The target was eukaryotic large ribosomal subunit protein uL11.

Target sequence: MPPKFDPNEIKTVYLRVVGGEVGATSSLAPKVGPLGLSPKKVGDDIAKATADWKGLKITVKLVIQNRNAQIEVVPSAASLIIKALKEPPRDRKKVKHVKHNGNITFDDILTIARTMRARSMAKKLSGTVKEILGTSQSVGCTIDNCHPQDLIKQIDNGEIEIPEE

Starting binder: SEEKREELREVLERFLEVLEDFPENAIEAEEMYGRAYVLLTQLGMDDDAEELTEKHTELMDGYDYSEEADAYDEEDLRELMRVIREILRR

Predicted starting complex, target first:
Amino acid sequence: MPPKFDPNEIKTVYLRVVGGEVGATSSLAPKVGPLGLSPKKVGDDIAKATADWKGLKITVKLVIQNRNAQIEVVPSAASLIIKALKEPPRDRKKVKHVKHNGNITFDDILTIARTMRARSMAKKLSGTVKEILGTSQSVGCTIDNCHPQDLIKQIDNGEIEIPEE
Amino acid sequence: SEEKREELREVLERFLEVLEDFPENAIEAEEMYGRAYVLLTQLGMDDDAEELTEKHTELMDGYDYSEEADAYDEEDLRELMRVIREILRR
């Protein structure tokens, strides 16, 4: 296998990070060092790219070509729900487990479901909506002041109609 | 509902596979949880849905808010996997 650098080769790396924070160089170096990237620079760039997600663990996608990395945030359903709750930033040093008790709208759920559609295993948008409602149960919030389980049942009973797309 | 129970088994088996590489596949783990919760609710397995939610929430709260990016509580992960295996045995 030739050891030479190919400037046209594209490599993709997914990293789990805390938004807005510079990760420890020791944890980042094994993941990006072999790809010819500076762990310090990548850490700084990730912190800048994830500033809107401060304090939340999110996934970033590094698209690496010619020793350069482009950084894209890949949000999870839970992170989108928590962001929609618009809760104040937390002090992670004081609290390990925090239960969310806010409320979002059903329109928020639809927006999140459409965002997550490409990664959903469901065949229809209604299936994706139900999966997002399931995640809302784990987050611990209500939707239009209803429990997510009740909304899942109403969708299944045809009481709530979900657009095909 | 035999079809839904088979779908639940497939989702839970995938869920366990994804969790073995945790935290590498944390987004897929959340998606498997969401799908498993829906299926358990549809099957009337509400106690199992509640316990699965409790263990998933404990893992993800510790993971999402830890001080280190790749840190999580290994006992929380083991407890979630244990609950999933118990559901599979039913």

Every structure and effect reported here came from computer prediction, and none was measured.

The first variant swapped alanine 69 to valine, in a binder loop where the alanine only grazed the target's Arg16 and Lys57. Computed binding went up, and this became the parent sequence. Val69 rested against Arg16 and hydrogen-bonded to it through the backbone, so the larger side chain probably seated the loop better.

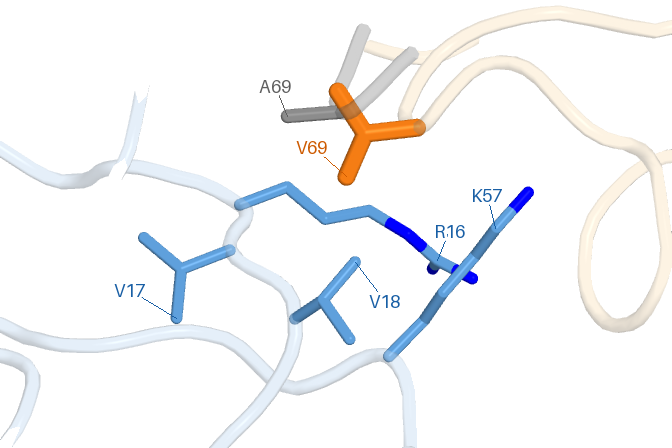
Alanine 69 (gray) to valine (orange), with target Arg16, Val17, Val18 and Lys57 in blue. The close-ups each come from a single predicted structure, whose polar contacts are dashed; the text follows the consensus of the predictions, so the two can differ.

Two swaps came together: tyrosine 37 to phenylalanine in helix 2, and tyrosine 65 to aspartate in helix 3. Tyr37 had touched target Gly134, Gln137, Gln149 and Ile152, and Tyr65 target Arg92 and His100. The pair raised computed binding, and both were kept. Phe37 held the same neighbors, while Asp65 formed a salt bridge with target Arg90. Shedding a hydroxyl from a packed site or adding the charge pair could have helped.

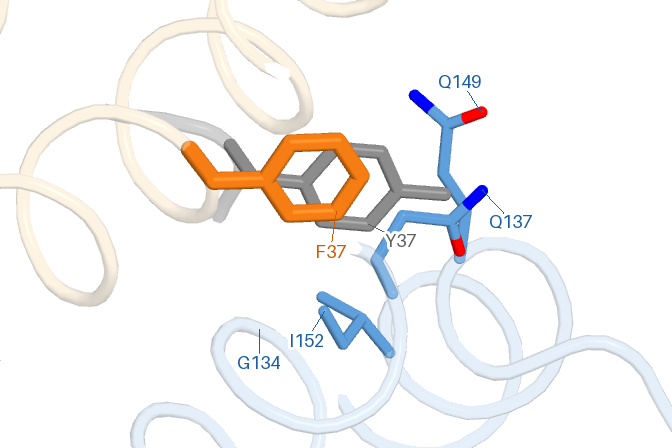
Tyrosine 37 to phenylalanine, among target Gly134, Gln137, Gln149 and Ile152.

Glutamate 58 to arginine, in helix 3, was paired with aspartate 70 to glutamate, in the loop. Glu58 had leaned on target His97, while Asp70 had salt-bridged target Lys31 and hydrogen-bonded to the Arg16 backbone. Computed binding went down, so the parent sequence stood. Arg58 still reached His97, but Glu70 found no lasting partner. The longer acid may have fitted poorly, though neither swap was tested alone.

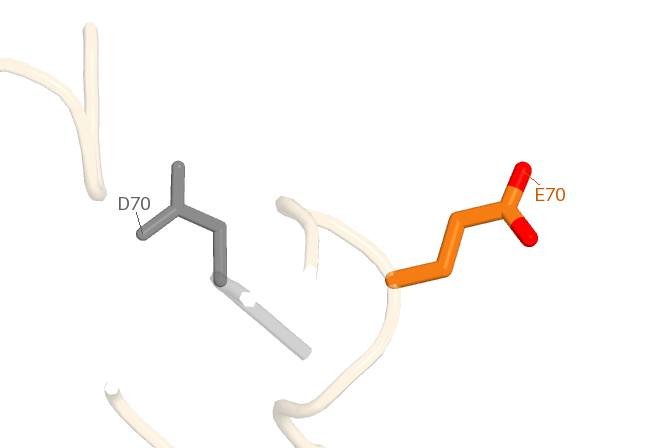
Aspartate 70 to glutamate, with the old binder overlaid on the new pose.

In helix 3, aspartate 65 to isoleucine replaced the salt-bridge partner of target Arg90. Computed binding held about level, and the swap was not kept. Ile65 lay against target Lys96, and binder Glu31 gained a salt bridge to target Arg119. The Arg90 pairing therefore seemed replaceable.

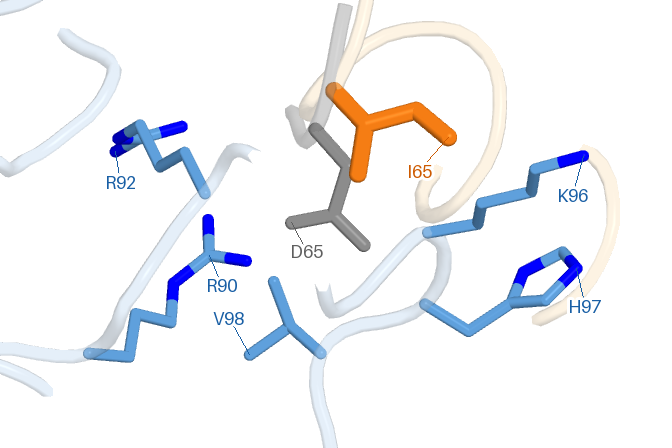
Aspartate 65 to isoleucine, near target Arg90, Arg92, Lys96 and His97.

The next variant combined phenylalanine 37 to tyrosine with valine 69 to glutamate. Phe37 lay on the target patch around Gly134 and Ile152, and Val69 by now sat against target Leu15, Ser27 and Leu28. Computed binding fell sharply, and both swaps were dropped. Tyr37 lost touch with target Gln149, and Glu69 only brushed target Arg16. A charge likely suited the two leucines poorly, although the restored hydroxyl may have contributed.

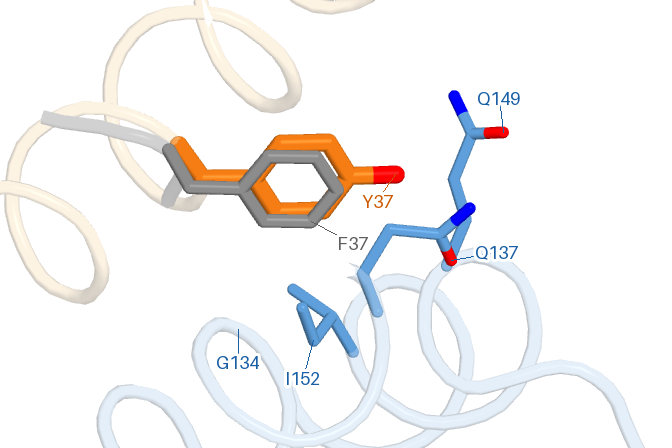
Phenylalanine 37 to tyrosine, beside target Gly134, Gln137, Gln149 and Ile152.

Valine 38 to tryptophan, in helix 2, also came with valine 69 to glutamate. Val38 had contacted target Lys130 and Ile152, and Val69 the same leucine patch. Computed binding went far down, leaving the parent sequence in place. The binder could not be placed reliably, so no contacts explained the loss. Glu69 was the shared suspect in these two variants, but tryptophan's bulk could also have mattered.

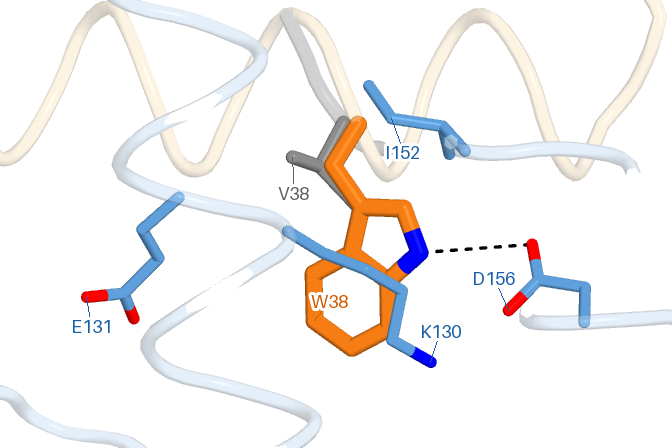
Valine 38 to tryptophan, with target Lys130, Glu131, Ile152 and Asp156.

Glutamate 68 to leucine altered a loop residue that skimmed target Ser27 and Lys57. There was little change in computed binding, and Glu68 stayed. Leu68 hardly reached Ser27, suggesting that this side chain lay too far out for its chemistry to count.

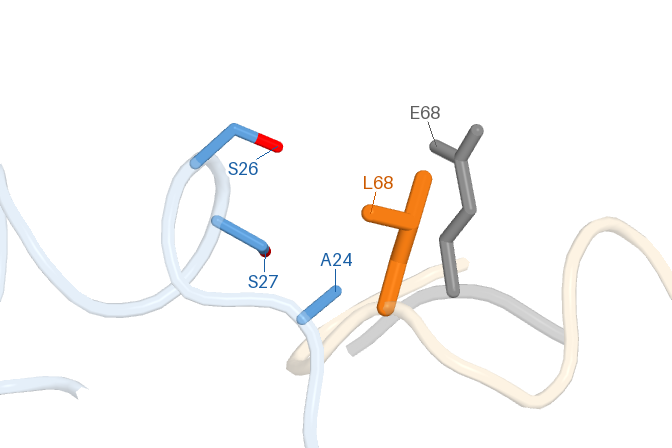
Glutamate 68 to leucine, near target Ala24, Ser26 and Ser27.

Glycine 34 to proline changed a spot in helix 2 that had made only faint contact with target Glu131 and Thr135. Computed binding rose, and the proline joined the parent sequence. Pro34 nestled against target Glu131 and Gly134, while binder Glu30 and Glu31 gained salt bridges to target Arg16 and Arg119, respectively. Proline often strains a helix, but here its compact ring plausibly filled a gap left by glycine.

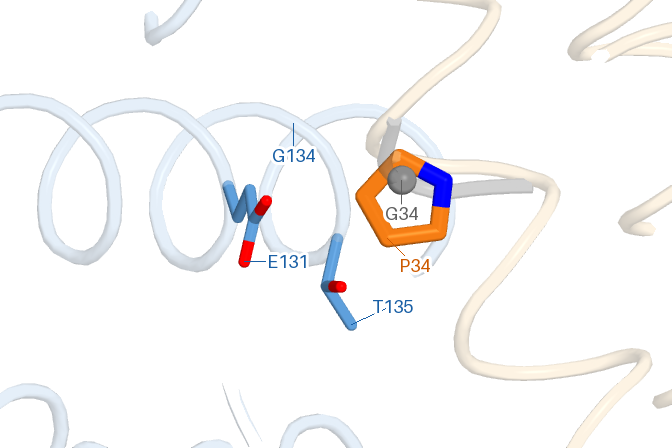
Glycine 34 to proline, facing target Glu131, Gly134 and Thr135.

One position along, arginine 35 to glycine removed a side chain lying across target Met121 and Glu131. This sent computed binding down, and Arg35 was retained. Gly35 scarcely met Glu131, and binder Pro34 lost its contact with target Gly134. Lost packing and a more flexible helix were both likely costs.

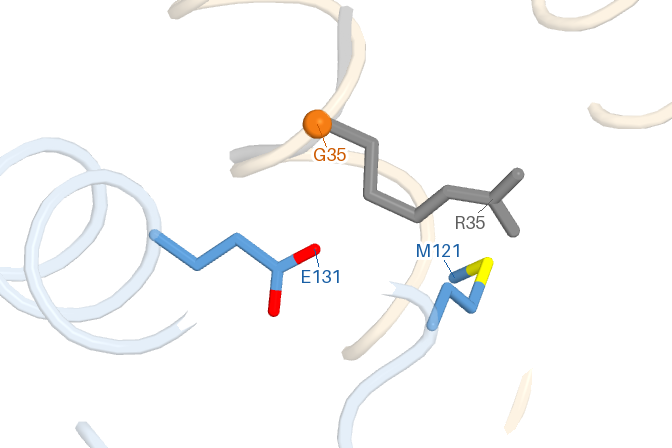
Arginine 35 to glycine, with target Met121 and Glu131.

Aspartate 70 to asparagine neutralized the loop residue paired with target Lys31. Computed binding stayed about the same, and the parent sequence kept Asp70. Asn70 gave up the salt bridge but hydrogen-bonded to the target backbone at Tyr14 and Arg16. Taken with the earlier glutamate, this suggested that length mattered more here than charge.

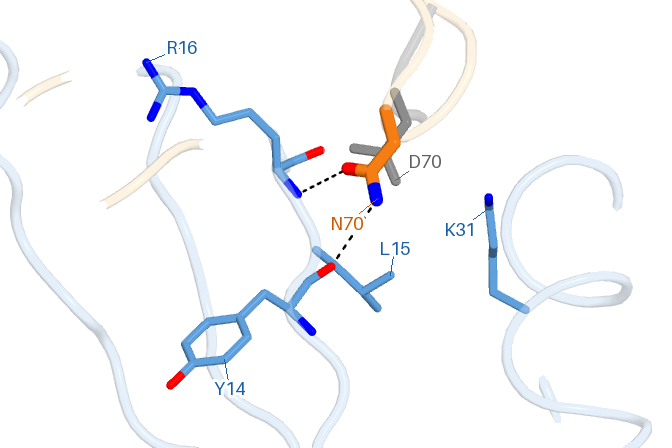
Aspartate 70 to asparagine, beside target Tyr14, Leu15, Arg16 and Lys31.

Aspartate 46 to valine, in helix 3, replaced a residue that hydrogen-bonded to target Gln149 and salt-bridged target Lys153. The variant lowered computed binding and was set aside. Val46 had no stable contact, presumably because a nonpolar side chain could supply neither interaction.

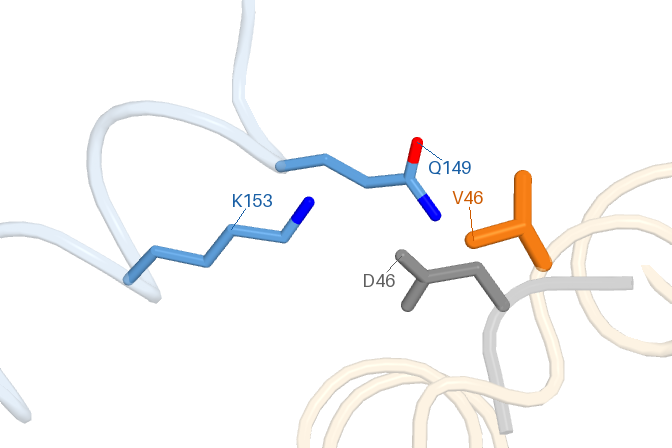
Aspartate 46 to valine, near target Gln149 and Lys153.

Glutamate 30 to lysine, in helix 2, came with aspartate 64 to leucine, in helix 3. Both acids had salt-bridged target Arg16; Glu30 also hydrogen-bonded to target Ser76, and Asp64 touched target Lys57. Computed binding dropped, and neither swap was carried forward. Lys30 put a positive charge beside Arg16, while Leu64 made only glancing contact. Repulsion and the lost charge pairs probably hurt, in unknown shares.

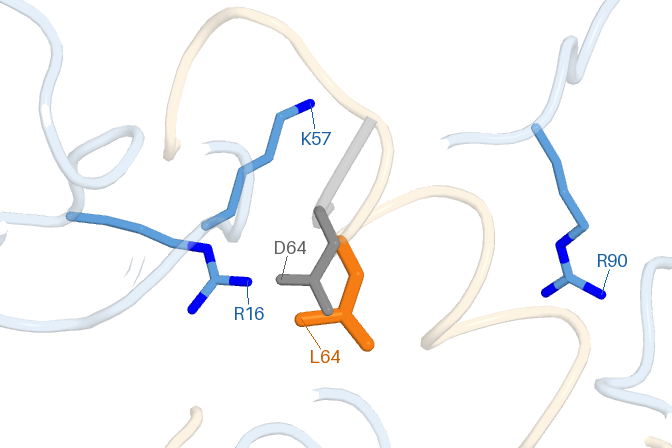
Aspartate 64 to leucine, with target Arg16, Lys57 and Arg90.

Phenylalanine 37 to leucine exchanged the ring that covered target Gly134, Gln137, Gln149 and Ile152. A steep fall in computed binding followed, so Phe37 remained. Leu37 reached only Gly134 and Gln137, suggesting that it took a broad aromatic side chain to span this patch.

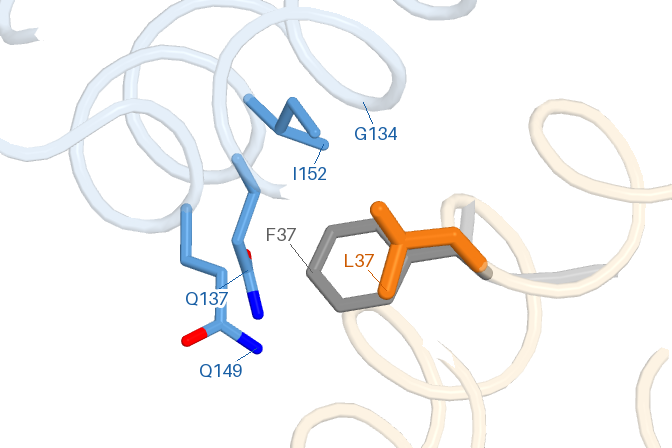
Phenylalanine 37 to leucine, among target Gly134, Gln137, Gln149 and Ile152.

Tyrosine 63 to isoleucine, in helix 3, changed a residue that lay against target Arg16 and made a backbone hydrogen bond to target Lys57. Computed binding went up, making this the parent sequence. Ile63 kept both interactions, so its own contacts did not explain the gain. Nearby adjustments may have, since binder His56, Asp64 and Asp65 gained hydrogen bonds to target Ser138, Arg90 and His97, respectively.

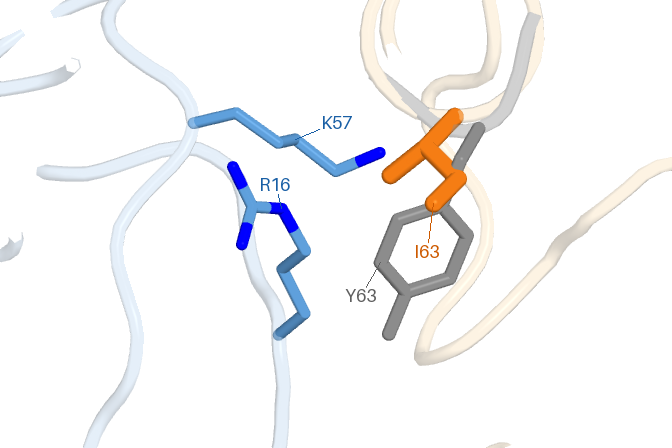
Tyrosine 63 to isoleucine, beside target Arg16 and Lys57.

Proline 34 to lysine replaced the helix 2 ring resting on target Glu131 and Gly134. Computed binding went down sharply, and the swap was discarded. Lys34 hydrogen-bonded to the backbone of target Arg119 but sat near its positive charge. The binder shifted, and its Glu30 lost target Arg16 and Ser76. The site apparently could not accommodate a long, positive side chain.

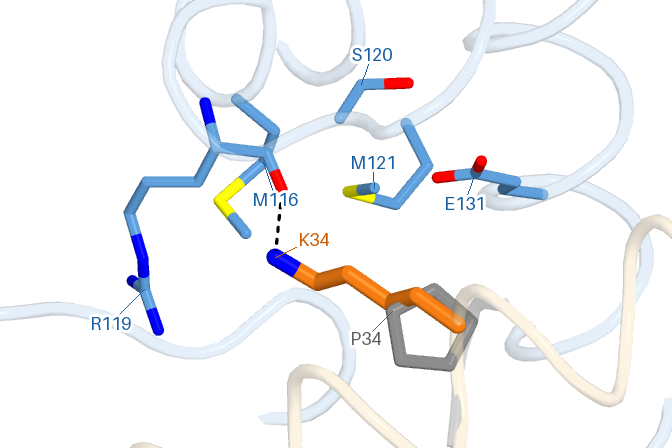
Proline 34 to lysine, with the old binder overlaid on the new pose, near target Arg119, Met121 and Glu131.

The best design carried Pro34, Phe37, Ile63, Asp65 and Val69. Its computed binding was far above the starting binder's, and its interface was predicted with confidence.

Final binder: SEEKREELREVLERFLEVLEDFPENAIEAEEMYPRAFVLLTQLGMDDDAEELTEKHTELMDGIDDSEEVDAYDEEDLRELMRVIREILRR

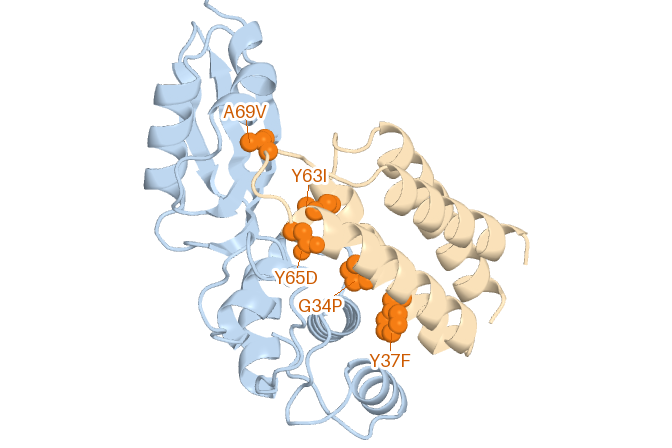
The final complex, with the target pale blue, the binder pale orange and side chains that differ from the start as orange spheres.

Against this target, the predictions favored close packing from binder helix 2: a compact proline at 34, the long arginine at 35 over glycine, and an aromatic ring at 37 reaching from target Gly134 to Ile152. In the binder loop, they favored a small hydrophobic side chain at 69 against target Leu15 and Leu28, and a short polar one at 70. They also favored an acid at binder position 46 facing target Lys153, isoleucine over tyrosine at 63, and keeping the acids at 30 and 64, which were only tested together. Positions 65 and 68 tolerated nonpolar swaps. The changes to avoid were trimming the packed side chains at 35 and 37, placing lysine near the target's arginines and, judging from paired swaps, putting a negative charge at 69.